# Reshaping a minibinder against a Curvibacter DUF1488 protein

The starting design was an 89-residue helical minibinder, set against a DUF1488 domain-containing protein from Curvibacter, possibly just one domain of it.

Target: MTADFSFEDGGYLIEVYASEVQPGQWKVRSVFQRLSDLDDEHDTAAVIRHESDVIFESMPHAMLAGREQAKQLVRSGSVGL

Starting design: MSLAEYFEAEGMSPEEQVDAILGVILGYMQQNVREAADGEVDERANREFVETLIEDLEEDDKEFVRRRAEEIQAEARERLARKRAARAQ

Folding the sequences together gives this model.
């Protein structure tokens, strides 16, 4: 089961994906794209993916943690774009 | 990991916890509106989403989040009605 949402922070479009890998065990990953690259018609716009090793107990928990972690990566300059 | 364990590890104040919870609620409900093919959103599932997130908050904070989430859901309901009306034309 997978759920997702998107938001913008620090010049990035961020998509957070939560998936249930086993019953009651959720993983989260994030996808980052620069907003300036979205105005380009290039198919080669850079995308960075981040996946957390932590297992969460529910989809809402995973989504919250994924959003918070993505914000921290942006604010610390750790996205790599 | 539980949400309470996550908040503790991150050192989040109650105010920061509420802000994070509201942020993800808004994003989740907005995404459900965007994905609604026939103008339908599962409001019961939305309320379960909210209750899961607020489980360990103080009661005053729970009521604040519930009220705000119902406001967001009412806005979503209006947006879905506009989508249905536009498709009917």
């Amino acid at each position: 089961m997978t759920a997702d949402f998107s938001f913008e922070d620090g010049g990035y479009l961020i998509e957070v994906y939560a998936s249930e890998v086993q019953p009651g065990q959720w993983k989260v990953r994030s996808v980052f794209q620069r907003l300036s690259d979205l105005d380009d018609e290039h198919d080669t716009a850079a995308v960075i993916r981040h996946e957390s090793d932590v297992i969460f107990e529910s989809m809402p928990h995973a989504m919250l943690a994924g959003r918070e972690q993505a914000k921290q990566l942006v604010r610390s300059g750790s996205v790599g774009l | 990991m539980s949400l309470a364990e996550y908040f503790e590890a991150e050192g989040m104040s109650p105010e920061e916890q509420v802000d994070a919870i509201l942020g993800v609620i808004l994003g989740y409900m907005q995404q459900n509106v965007r994905e609604a093919a026939d103008g339908e959103v599962d409001e019961r599932a939305n309320r379960e989403f909210v209750e899961t997130l607020i489980e360990d908050l103080e009661e005053d904070d729970k009521e604040f989040v519930r009220r705000r989430a119902e406001e967001i859901q009412a806005e979503a309901r209006e947006r879905l009605a506009r989508k249905r009306a536009a498709r009917a034309q």

Three binder helices met a helical stretch of the target, with binder residues L3, Y6, F7, A20, I21, V24 and L53 gathered around the target's L64. The binder's F49 and T52 rested against target P60, its Q31 reached the strand at target F5, and its M1 lay along a target loop.

Every structure and every effect described here was computed, not measured. Each variant was built from the best design so far, the incumbent, and compared with it. All substitutions were in the binder.

## 1. R34D and L53K

Together, R34D and L53K were predicted to diminish binding severely, and the complex could no longer be modelled with confidence. R34, in helix 2, had only grazed target S6, whereas L53, in helix 3, had packed against target P60 and L64. Pushing a charge into that hydrophobic patch was the likelier cause, though neither substitution was tested alone.

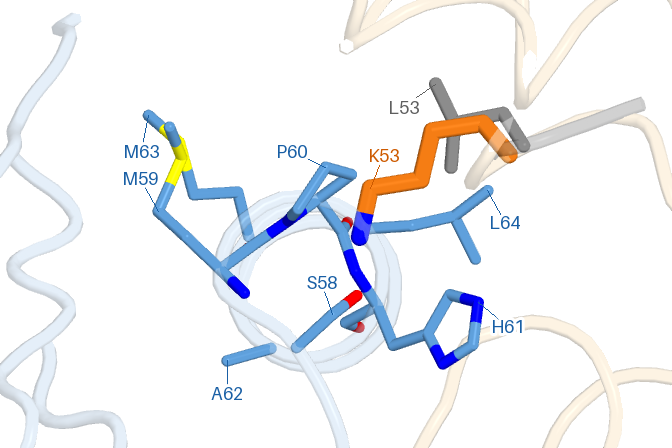
L53K, with the variant laid onto the earlier pose beside target S58 through L64, showing the old side chain in gray, the new in orange and target residues in blue. In every panel, a dashed line is a polar contact in that particular model; the text goes by what most predictions agree on, which may be fewer bonds.

## 2. N32R and T52D

Pairing N32R with T52D was predicted to boost binding. In helix 2, N32 had made no lasting contact, but arginine reached the backbone of target D4 with a hydrogen bond. In helix 3, T52 had simply packed on target P60 and H61. Aspartate kept the P60 contact and hydrogen-bonded to target S58 and H61, a natural role for a short acceptor at a helix's start. Either substitution or both may have helped, and the pair became part of the incumbent.

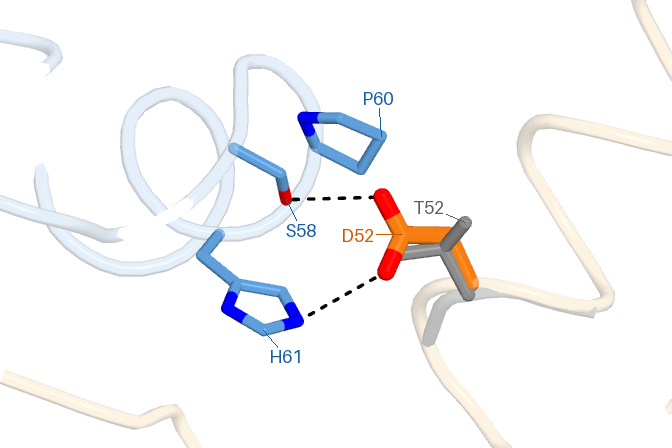
T52D beside target S58, P60 and H61.

## 3. Y6L and D52S

Predicted binding diminished with Y6L and D52S. In helix 1, Y6 had covered target F56, L64 and A65, while leucine reached only A65. Serine at 52 kept the P60 contact and a backbone hydrogen bond to target H61, but lost aspartate's other bonds to S58 and H61. Both losses could have mattered, and the incumbent stayed.

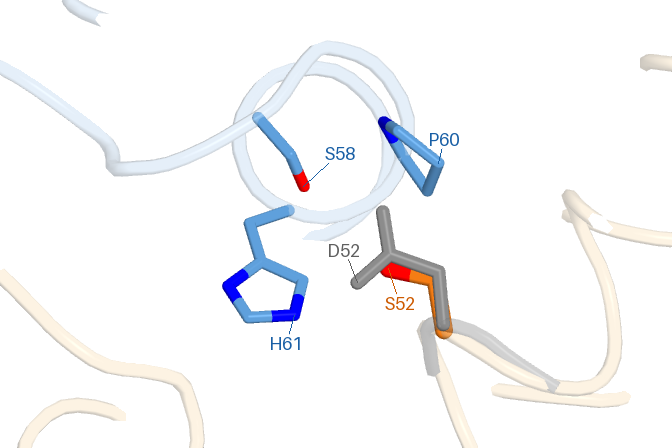
D52S near target S58, P60 and H61.

## 4. L3Y

L3Y was predicted to diminish binding sharply. This helix 1 leucine had packed on target H61 and L64. Tyrosine stayed against H61 and added hydrogen bonds to target S58 and the H61 backbone, but it left L64, and binder M1, Y6 and A20 each lost a contact. The new bonds apparently could not pay for the disturbed packing.

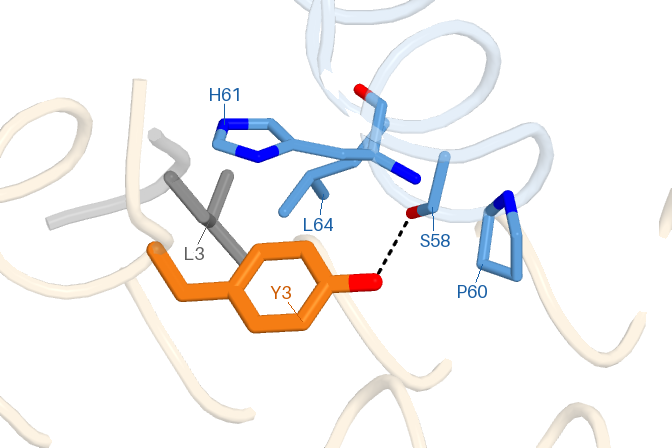
L3Y among target S58, P60, H61 and L64.

## 5. Q31Y

With Q31Y, the prediction was for diminished binding. Glutamine in helix 2 had packed against target D4 and F5. Tyrosine did likewise and even hydrogen-bonded to D4, but the neighbouring binder R32 lost its bond to the D4 backbone. That trade may have been the cost.

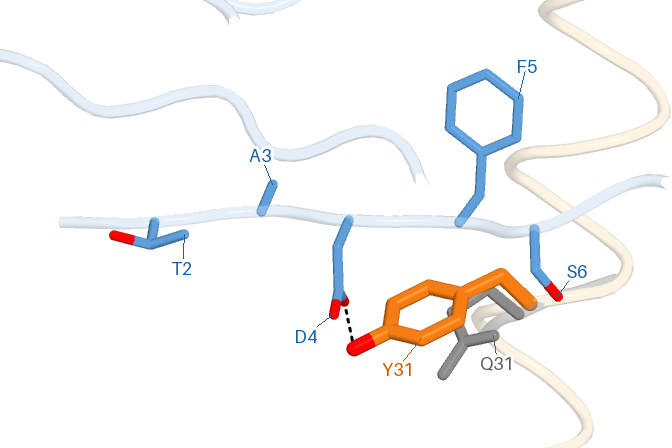
Q31Y alongside target T2 through S6.

## 6. S2R

S2R left predicted binding essentially unchanged. Serine, in the binder's opening loop, had only brushed target E57 and H61, and arginine did no more. An opposite charge lay nearby, yet no salt bridge formed, and the substitution was not kept.

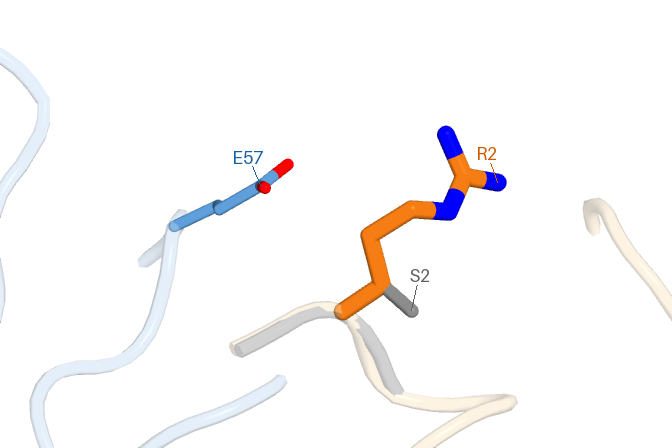
S2R near target E57.

## 7. G27D

G27D was predicted to boost binding. Glycine in helix 2 had scarcely reached target F5. Aspartate packed against that ring and formed a salt bridge with target R67, while binder V24 also gained contact with R67. Filling a gap with a short side chain of complementary charge plausibly explained the gain. This variant became the incumbent.

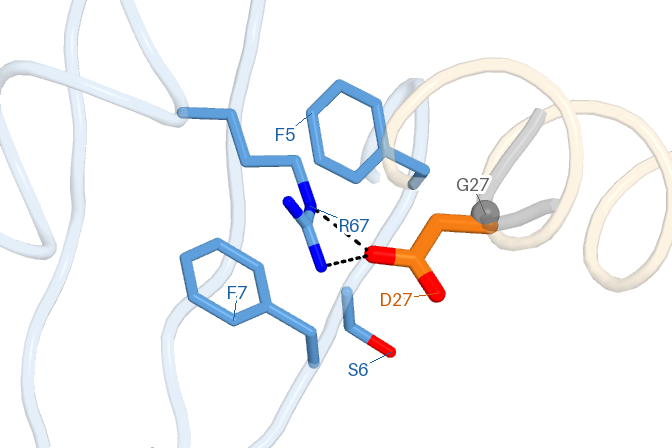
G27D with target F5, S6, F7 and R67.

## 8. V24Y

A steep drop in predicted binding followed V24Y. Valine sat centrally in helix 2, against target F5, M63, L64 and R67. Tyrosine touched all of these and P60 too, but binder Y6 and A20 lost target L64, and binder Y28 lost M63. The large ring seemed to crowd its neighbours off the surface.

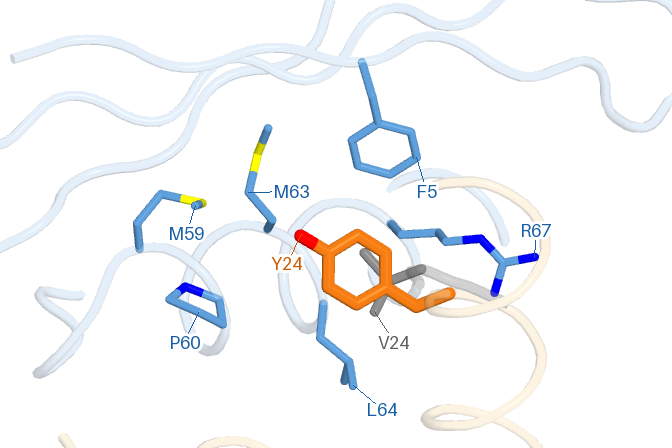
V24Y surrounded by target F5, M59, P60, M63, L64 and R67.

## 9. Y6F

Y6F was predicted neither to boost nor to diminish binding appreciably. Phenylalanine preserved tyrosine's packing on target F56, L64, A65 and E68 and added Q69, although binder L3 and A20 slipped off L64. The hydroxyl appeared dispensable as long as the ring remained. The incumbent kept its tyrosine.

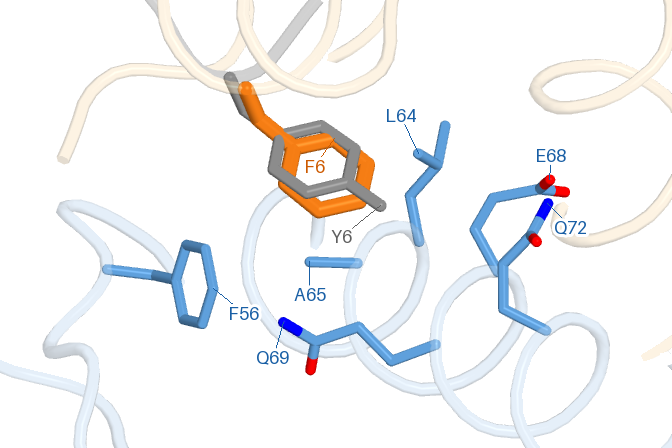
Y6F against target F56, L64, A65, E68, Q69 and Q72.

## 10. E40V and D56P

The combination of E40V and D56P made little difference to predicted binding. Both positions lay in binder loops and had no steady contact with the target, before or after. Neither was carried forward.

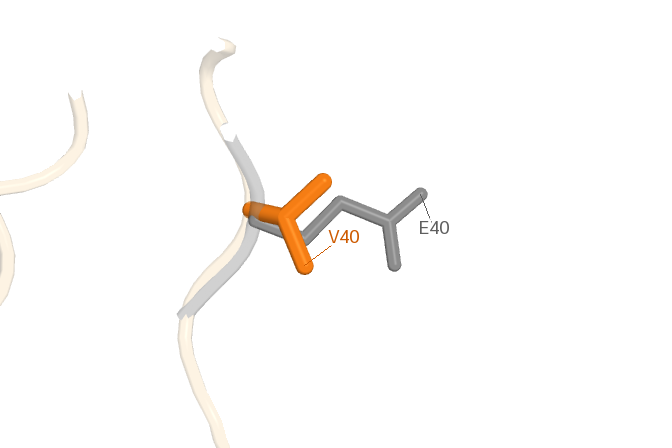
E40V, with no target residue close enough to draw.

## 11. L3F and R32N

L3F with R32N was predicted to diminish binding greatly. Like tyrosine before it, phenylalanine at 3 touched target H61 but not L64. Restoring asparagine at 32 removed the bond to the target's D4 backbone, and binder E35 ended up near that like-charged residue. The blame could not be divided, though the resemblance to L3Y suggested that position 3 accommodated rings poorly.

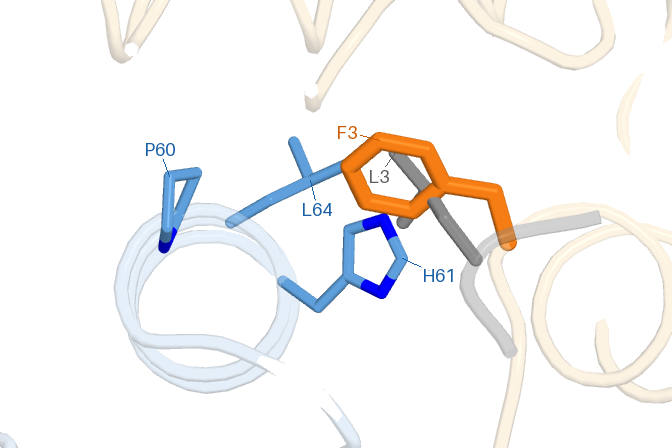
L3F beside target P60, H61 and L64.

## 12. R82E

Predicted binding held steady with R82E. This helix 4 position had no sustained target contact with either side chain, which probably explained why even a charge reversal passed unnoticed. The incumbent stood.

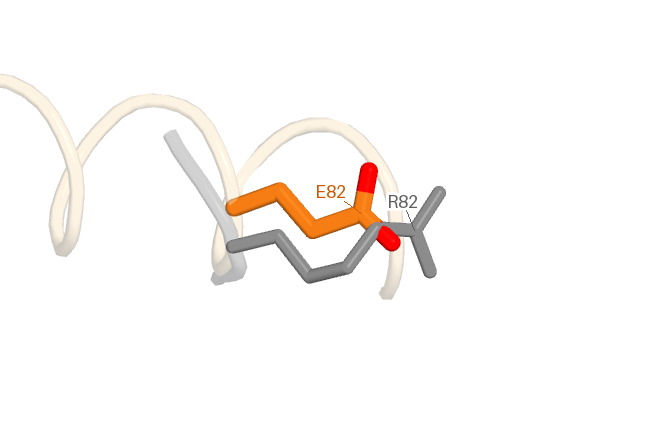
R82E, with no target residue within drawing range.

## 13. P14S and E75A

P14S and E75A together had no clear effect on predicted binding. Neither position, in helices 2 and 4 respectively, engaged the target before or after. Binder D52 lost its backbone hydrogen bond to target H61 at no evident cost, and the pair was set aside.

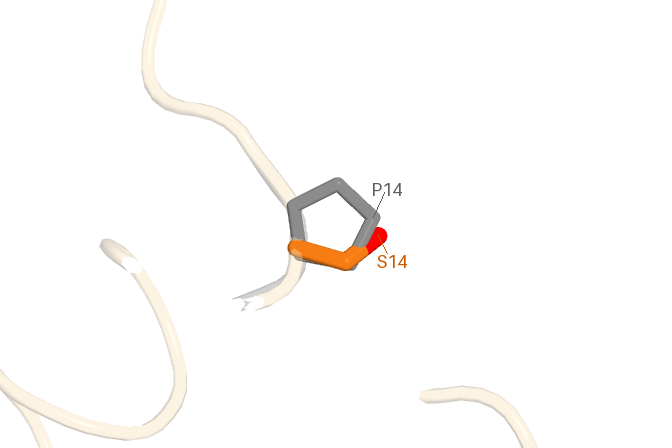
P14S, with no target residue near enough to show.

## 14. I25T

For I25T, predicted binding stayed about level. Although next to binder V24 in helix 2, neither isoleucine nor the more polar threonine made steady contact with the target. Binder L53 picked up target H61, but the incumbent was retained.

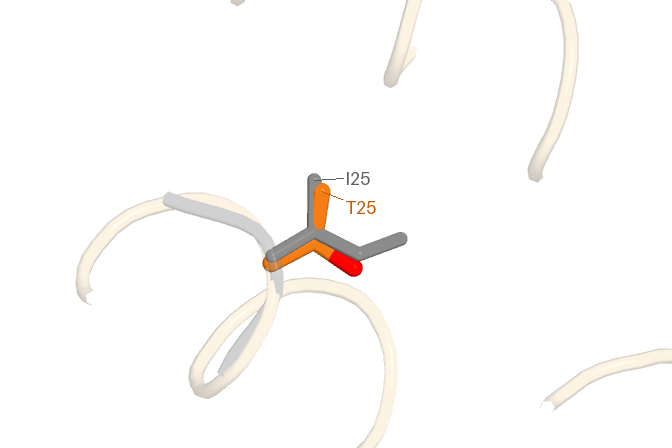
I25T, with no target residue close enough to appear.

## 15. G23Q

G23Q was predicted to leave binding much as it was. Glycine in helix 2 had only skimmed target R67, whereas glutamine packed on it and hydrogen-bonded to both R67 and K71. Meanwhile, binder Y6 lost target L64. That loss may have offset the new bonds, or they may have been worth little in competition with water. Glycine stayed.

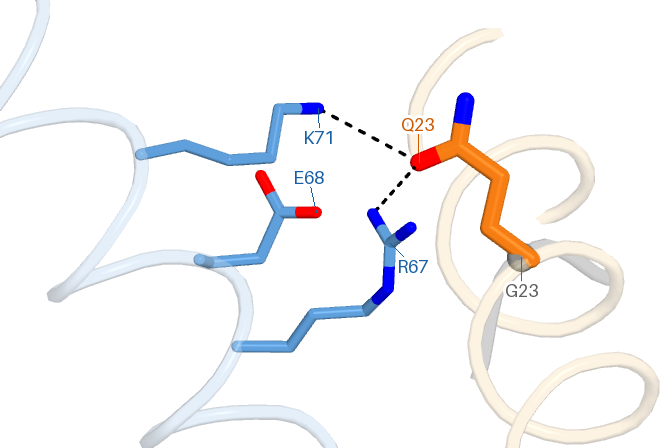
G23Q facing target R67, E68 and K71.

## 16. M1H

M1H was predicted to diminish binding. At the binder's N-terminus, histidine reproduced methionine's packing on target V54 and F56 and its backbone-to-backbone hydrogen bonds with I55 and E57. The contacts therefore did not explain the decline, though flexible, nonpolar methionine may have fitted more snugly.

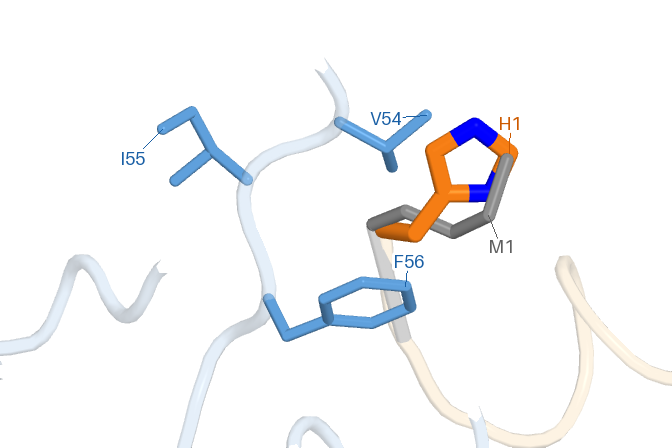
M1H along target V54, I55 and F56.

## 17. E10A

E10A barely moved predicted binding. Glutamate in helix 1 had hydrogen-bonded to target Q72, and alanine made no steady contact. That peripheral bond seemed to contribute little, but removing it brought no advantage, so E10 remained.

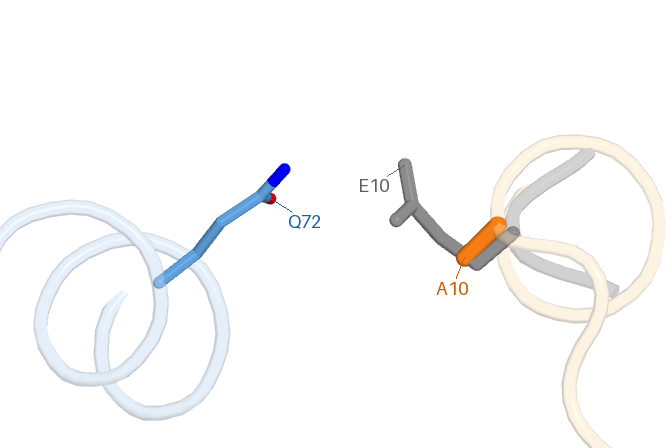
E10A opposite target Q72.

## 18. Q31N

Shortening the side chain with Q31N was predicted to diminish binding. Asparagine still packed on target F5, but exchanged glutamine's packing on D4 for a hydrogen bond to its backbone. As with Q31Y, binder R32 lost its own bond there. Both results suggested that glutamine suited this spot partly by letting its neighbour reach the strand.

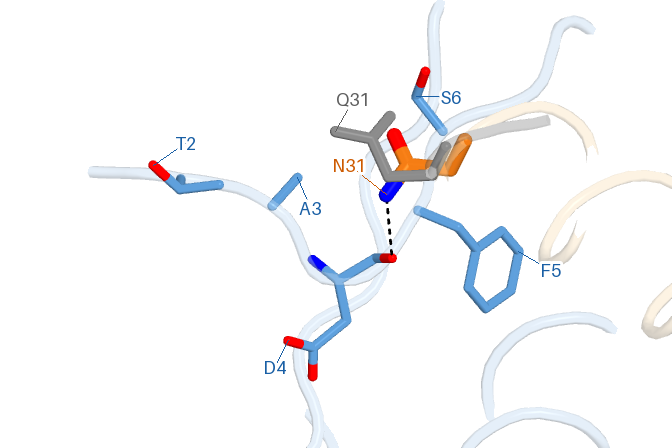
Q31N next to target T2 through S6.

## 19. Y6F and E10Q

Combining Y6F with E10Q produced no appreciable shift in predicted binding. Phenylalanine again kept tyrosine's contacts and added target Q69, while glutamine only grazed target Q72, giving up glutamate's hydrogen bond. This agreed with the separate Y6F and E10A results, and the incumbent was unchanged.

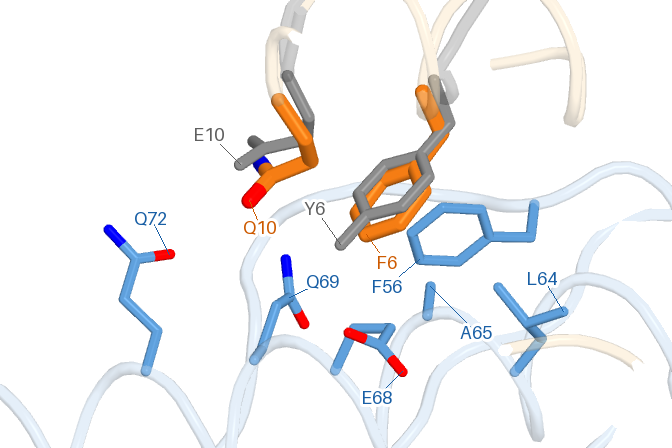
Y6F and E10Q with target F56, L64, A65, E68, Q69 and Q72.

## The final design and what the target wanted

The best design was variant 7, carrying G27D, N32R and T52D. It was predicted to boost binding greatly over the start, with a confidently modelled interface.

Final design: MSLAEYFEAEGMSPEEQVDAILGVILDYMQQRVREAADGEVDERANREFVEDLIEDLEEDDKEFVRRRAEEIQAEARERLARKRAARAQ

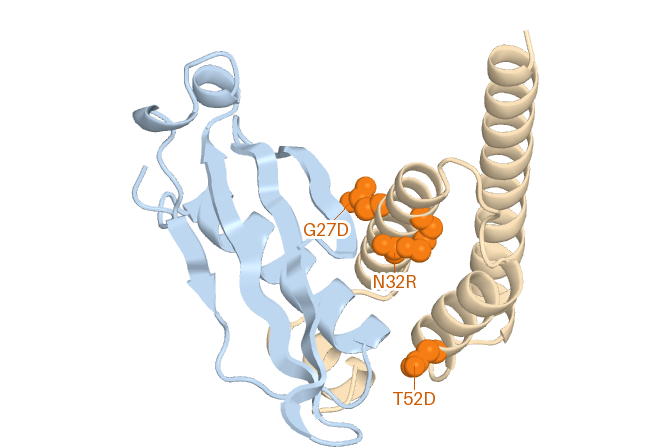
The whole final complex, with the target in pale blue, the binder in pale orange and the side chains changed from the start as orange spheres.

The predictions favored a closely fitted hydrophobic centre over target P60, M63 and L64. On the binder, that meant leucine at 3, compact valine at 24, and either tyrosine or phenylalanine at 6. Binder F7, A20, I21, Y28, F49 and L53 completed the patch, though none was varied alone. Methionine was preferred to histidine at position 1, against the target loop.

Around that centre, the predictions favored polar side chains with the right reach. The clearest case was binder D27, paired with target R67. Binder Q31 and R32 met the strand at target D4, and binder D52 met target S58 and H61, with R32 and D52 earning their credit jointly.

They argued against aromatic rings at binder positions 3 and 24, against tyrosine or asparagine at 31, and, less certainly, against a charge at 53. Substitutions away from the interface made little difference, as did changes to the peripheral hydrogen bonds at 10 and 23. Above all, a new contact offered no predicted benefit when it came at the expense of the packing around target L64.